Interviewer: The target is a DUF1330 domain-containing protein from Bradyrhizobium: MPKAYWIVHVTVHNEARYPEYLAAAMPVFEKYGANFIVRNGPYEVVEGATRQRNFVIEFKDRTTAMKCYTCADYQAAKAIRQKYSDGDFVIIDGPE

The starting binder is a nanobody: EVQLLESGGGEVQPGGSLRLSCAASGFTLSDYIMSWYRQAPGKQREWVSVIFRSGGASYAESVKGRFTISRDNAKNTLYLQMSSLRAEDTAVYYCARFDDDYGFGGSLSWGQGTLVTVKP

Folding the sequences together gives this model.
Amino acid sequence: MPKAYWIVHVTVHNEARYPEYLAAAMPVFEKYGANFIVRNGPYEVVEGATRQRNFVIEFKDRTTAMKCYTCADYQAAKAIRQKYSDGDFVIIDGPE
Amino acid sequence: EVQLLESGGGEVQPGGSLRLSCAASGFTLSDYIMSWYRQAPGKQREWVSVIFRSGGASYAESVKGRFTISRDNAKNTLYLQMSSLRAEDTAVYYCARFDDDYGFGGSLSWGQGTLVTVKP
Repeated sequence: MPKAYWIVHVTVHNEARYPEYLAAAMPVFEKYGANFIVRNGPYEVVEGATRQRNFVIEFKDRTTAMKCYTCADYQAAKAIRQKYSDGDFVIIDGPE
Repeated sequence: EVQLLESGGGEVQPGGSLRLSCAASGFTLSDYIMSWYRQAPGKQREWVSVIFRSGGASYAESVKGRFTISRDNAKNTLYLQMSSLRAEDTAVYYCARFDDDYGFGGSLSWGQGTLVTVKP
């Protein structure tokens, strides 16, 4: 089973309150073994556009990555995240 | 050495109140985002409340209006004032420090926990 990834681009509109989302989501990420392999590092846009914050989060497989997103606890955290930010989320398979 | 020591747990009747304390050492509490989590028997740990470096606070919906997070910077101590306690609030409560706030994938530093039991 190939590993799977969340590729995440987020623009945070309320920097002071965004940690509310982080607090709510962290136990969910721990439960599903999320491995942050890119964690909002410095970047350059070399073509096109991206958002303010950029992440690549690795999971054991596609089923695990999807369960993390769809579970009730993450959906509750997402509701908080969407109050303070806009984001593009892609869940994608890695190579075999 | 970062240490978090919770206290104030105990047995209480429904509708009662408790104040939990978390004594911090090895760091200045107000320099970090601090939070309370809880874990009921057989359940996943869940977020309860967070206090930001600015002193602002936020709460999980299940405790909003009943719990208050606060800190005393002179005593380097975090508090959770709990009121209108219900059976579903029975859990081990943990104090936690965000070791960084750049996103998920970082670590939390945890205390040992203090047990709150709400019984008739």

Where do they meet?

Designer: Mainly along the target's helical stretch from Arg17 to Lys31, plus strand residues including Phe36 and Arg39. Numbering is sequential along each chain. Every structure and binding outcome here is predicted rather than measured.

Interviewer: In the binder's CDR3, Gly105 makes a backbone hydrogen bond to target Arg39. How does G105D affect the bound state?

Designer: It is predicted to be destabilised. No reliable pose emerges, so I can only infer that the loop needs glycine's small size or flexibility.

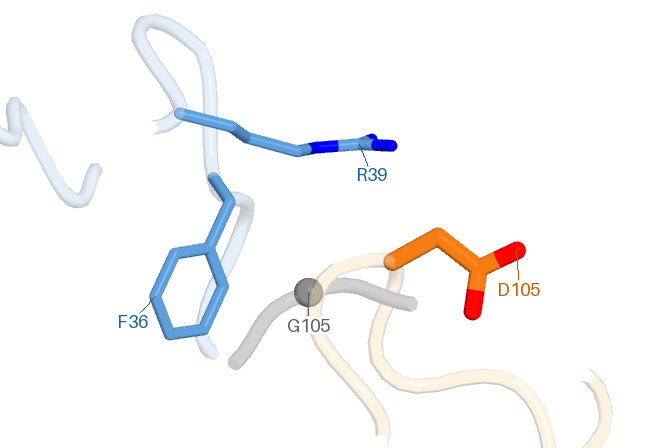
G105D near target Phe36 and Arg39, with the old residue gray, the new orange and the target's blue. Here and below, any dashes link polar atoms that lie close in one sampled model; some don't hold up in repeat predictions, and the text doesn't count them.

Interviewer: Binder Phe52 in CDR2 rests on target Arg17 and Pro19, while Tyr102 in CDR3 grazes target Asn40, Arg53 and Phe55. How does F52L+Y102F compare with the start?

Designer: It outperforms it in predicted affinity and becomes the template for further swaps. Leu52 keeps the Arg17 contact, Phe102 meets target Arg39, and binder Val50 gains target Glu20. This design alone cannot credit either swap.

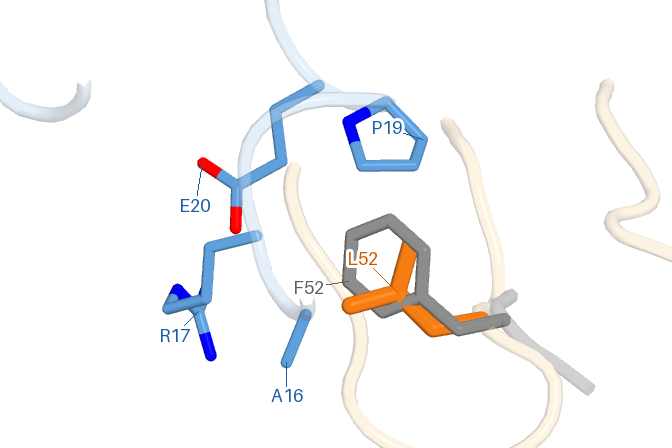
F52L beside target Arg17, Pro19 and Glu20.

Interviewer: Binder Ser58 in CDR2 touches and hydrogen-bonds to target Glu20. What does S58E do to the interaction?

Designer: It loosens it greatly in the prediction, leaving no dependable pose. A longer, negative side chain probably loses the bond and repels Glu20.

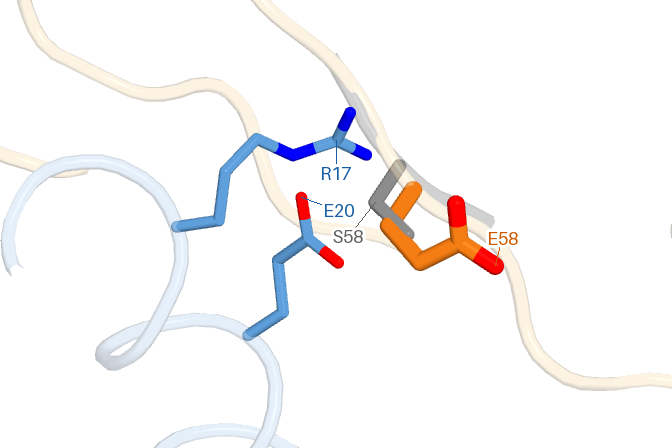
S58E with target Arg17 and Glu20.

Interviewer: Binder Leu108 in CDR3 lies against target Met26. With L108I, is binding increased, decreased or unchanged?

Designer: Predicted binding is increased, and this becomes the template. Ile108 still touches Met26, so the contacts don't explain the gain; its different branching may fit better.

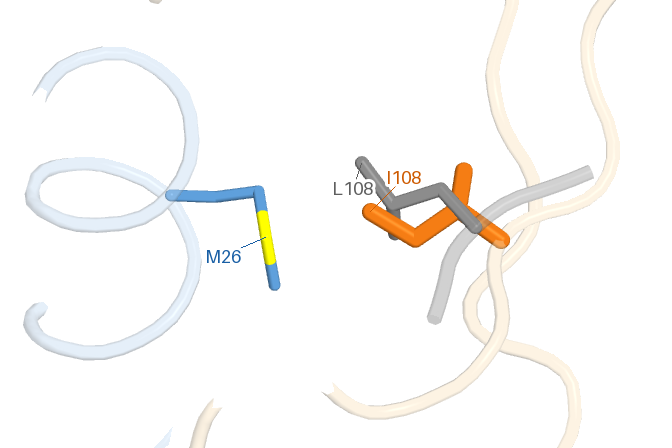
L108I next to target Met26.

Interviewer: Binder Val50 in CDR2 contacts target Glu20 and Ala23. Does V50N push affinity up or down?

Designer: Far down, as modelled, with no convincing pose. Asparagine likely puts a polar amide where a nonpolar group fits against the helix.

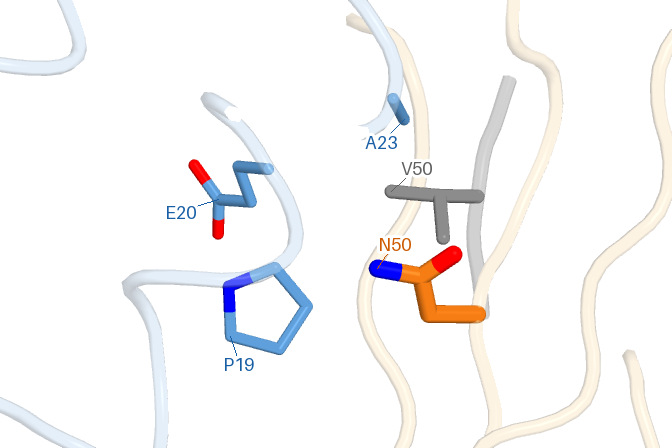
V50N near target Pro19, Glu20 and Ala23.

Interviewer: In this template, binder Phe102 only brushes target Leu22, Arg39 and Arg53. What is the impact of F102I on the bound state?

Designer: It is predicted to be essentially unaltered, so Phe102 stays. Isoleucine lies against target Arg39 and Phe55, suggesting that a ring is optional here.

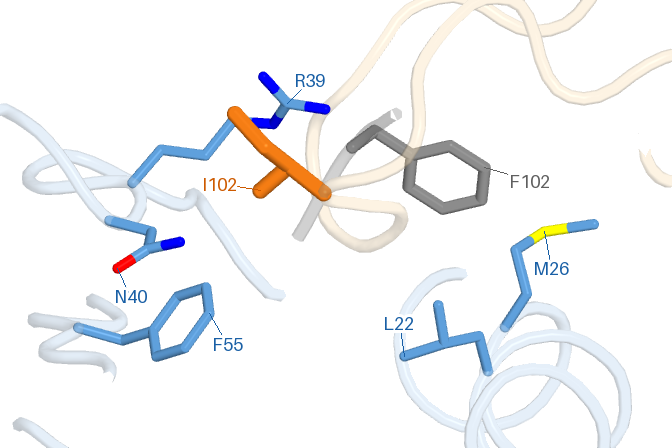
F102I among target Leu22, Arg39 and Phe55.

Interviewer: Binder Leu52 now touches target Arg17 and Pro19. How does the reversal L52F compare with the template?

Designer: It falls far short in predicted affinity. Phenylalanine keeps both contacts and adds target Glu20, but binder Val50 loses Glu20. The ring may disturb its neighbour's packing. This isolates position 52 and supports leucine's part in the earlier gain.

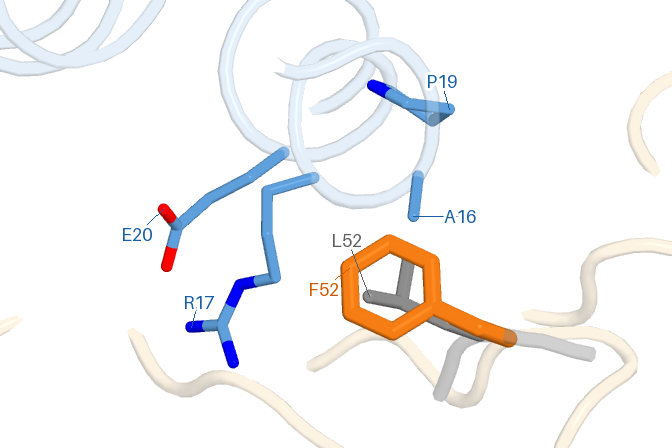
L52F alongside target Arg17, Pro19 and Glu20.

Interviewer: And what does L52Y, replacing that same leucine, do to the interaction?

Designer: It loosens the modelled interaction. Tyr52 touches only target Arg17, to which binder Ser58 gains a hydrogen bond. Val50 again loses Glu20, and binder Arg45 loses its salt bridge to target Glu30. Both rings seem to fit less well than leucine.

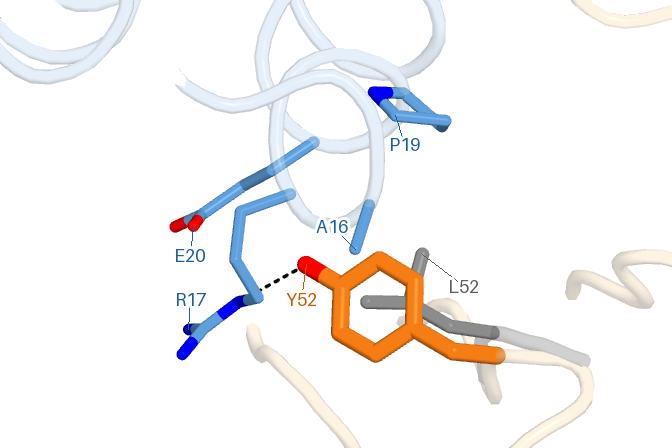
L52Y with target Arg17, Pro19 and Glu20.

Interviewer: Binder Ala57 in CDR2 just skims target Arg17. How would you classify binding with A57L?

Designer: Greatly decreased, by prediction. Leucine also only skims Arg17, so the contacts leave this loss unexplained.

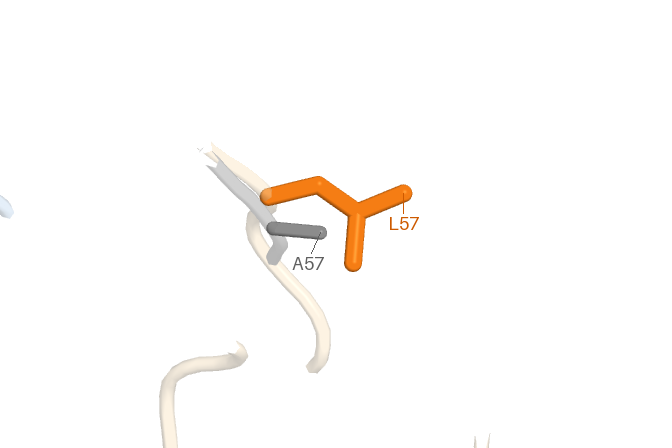
A57L, with no target residue close enough to draw.

Interviewer: Back to binder Val50, against target Glu20 and Ala23. Which way does V50W move affinity?

Designer: Predicted affinity goes sharply down, without a trustworthy pose. Tryptophan is probably too bulky. Together with asparagine, it suggests this spot needs something both small and nonpolar.

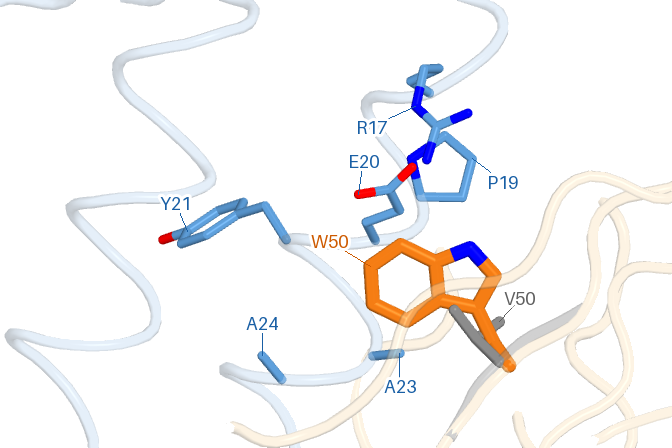
V50W laid onto the earlier design's pose, near target Glu20, Ala23 and Ala24.

Interviewer: Binder Ile33 in CDR1 sits on target Pro19. How would you characterise the bound state with I33V?

Designer: It is predicted to be stabilised, and Val33 joins the template. It still sits on Pro19, while binder Ser58 loses its hydrogen bond to target Glu20. Neither observation accounts for the improvement.

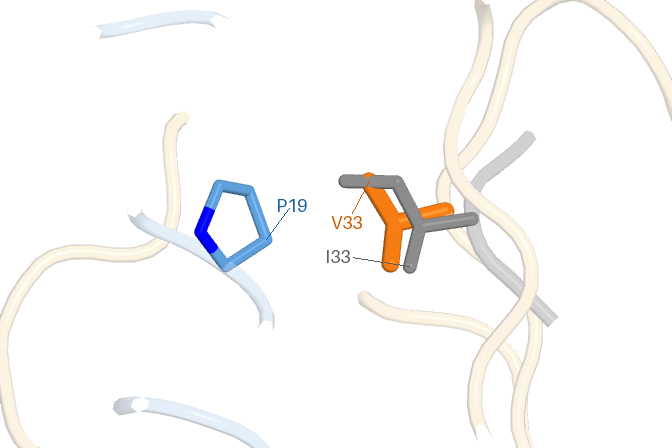
I33V beside target Pro19.

Interviewer: Binder Asp100 in CDR3 forms a salt bridge with target Arg39. How does D100L compare with the template?

Designer: Its computed affinity falls far short. Leucine makes no lasting target contact, and losing the charge pair is the likely cost.

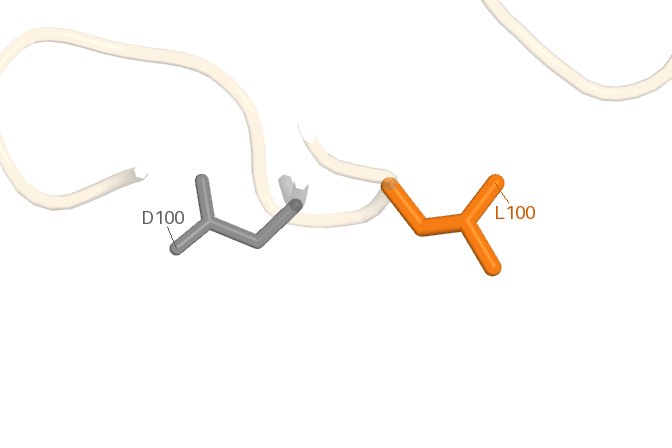
D100L, with the old binder laid onto the new pose and no target residue close enough to draw.

Interviewer: Binder Phe104 in CDR3 nestles among target Tyr21, Phe29 and Phe36. What does F104Y do to the interaction?

Designer: Nothing notable; the predicted interaction holds, and Phe104 stays. Tyrosine keeps Phe29 and Phe36 but loses Tyr21. This aromatic patch apparently tolerates a hydroxyl without rewarding it.

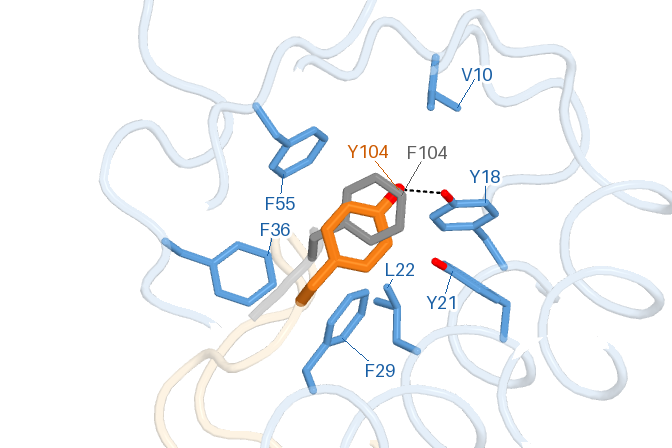
F104Y among target Tyr21, Leu22, Phe29 and Phe36.

Interviewer: Binder Val33 contacts target Pro19. Is binding increased, decreased or unchanged by V33Y?

Designer: About unchanged in the prediction, so Val33 stays. Tyrosine keeps Pro19. Binder Ser58 regains its bond to target Glu20, the backbone of binder Gly103 bonds to target Arg39, and binder Phe98 trades target Leu22 for Met26. Extra hydrogen bonds need not bring a net gain.

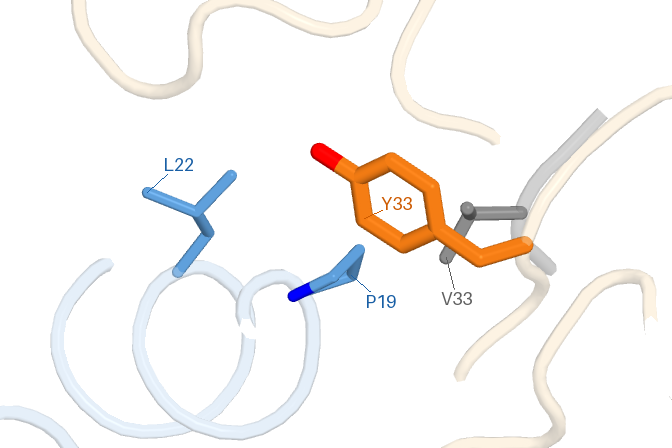
V33Y near target Pro19 and Leu22.

Interviewer: Binder Ile108 leans on target Met26. Does I108W send affinity up or down?

Designer: Steeply down, as computed, and no pose is reliable. Since leucine and isoleucine both fit, the large ring probably crowds the helix.

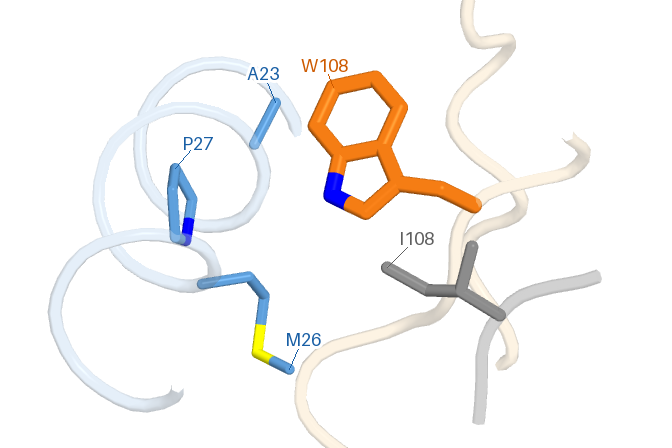
I108W with target Ala23, Met26 and Pro27.

Interviewer: Binder Ser54 in CDR2 has no persistent target contact. How does S54D affect the bound state?

Designer: It is predicted to be stabilised, making this the template. Asp54 forms a salt bridge with target Arg17, and binder Ser58 recovers its hydrogen bond to target Glu20. The new charge pair plausibly anchors the loop.

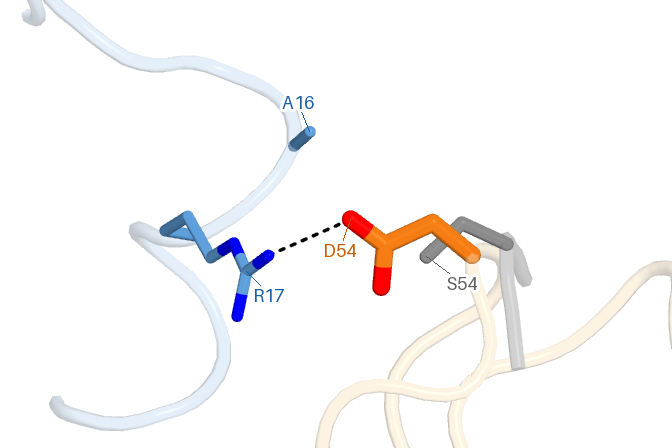
S54D beside target Ala16 and Arg17.

Interviewer: Which design is best overall?

Designer: The one carrying I33V+F52L+S54D+Y102F+L108I, with a confidently modelled interface and far better predicted binding than the start: EVQLLESGGGEVQPGGSLRLSCAASGFTLSDYVMSWYRQAPGKQREWVSVILRDGGASYAESVKGRFTISRDNAKNTLYLQMSSLRAEDTAVYYCARFDDDFGFGGSISWGQGTLVTVKP

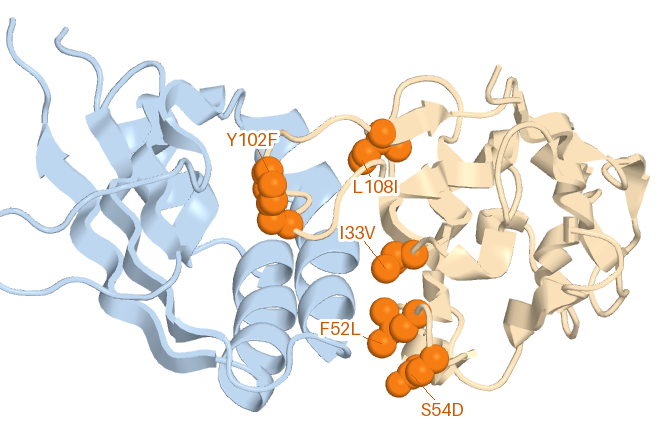
The whole final complex, with the target pale blue, the binder pale orange and side chains that differ from the start as orange spheres.

Interviewer: What does this target want from a binder?

Designer: The predictions favor acidic partners for two target arginines: binder Asp54 for Arg17 and Asp100 for Arg39. Along the helix they favor compact nonpolar binder residues, namely Val33, Val50, Leu52 and Ile108, with small, polar Ser58 facing target Glu20. Either phenylalanine or tyrosine at binder position 104 suits the aromatic patch. Binder Phe98 and framework Tyr37, Gln44, Arg45, Trp47 and Trp110 also line the interface, though no swap tests them.

On the binder, position 33 tolerates tyrosine and 102 isoleucine. The predictions argue against aromatic rings at 50, 52 and 108, asparagine at 50, and leucine at 57 or 100. Negative charge needs careful placement: it is disfavored at 58, and even at 105, close to the target's Arg39.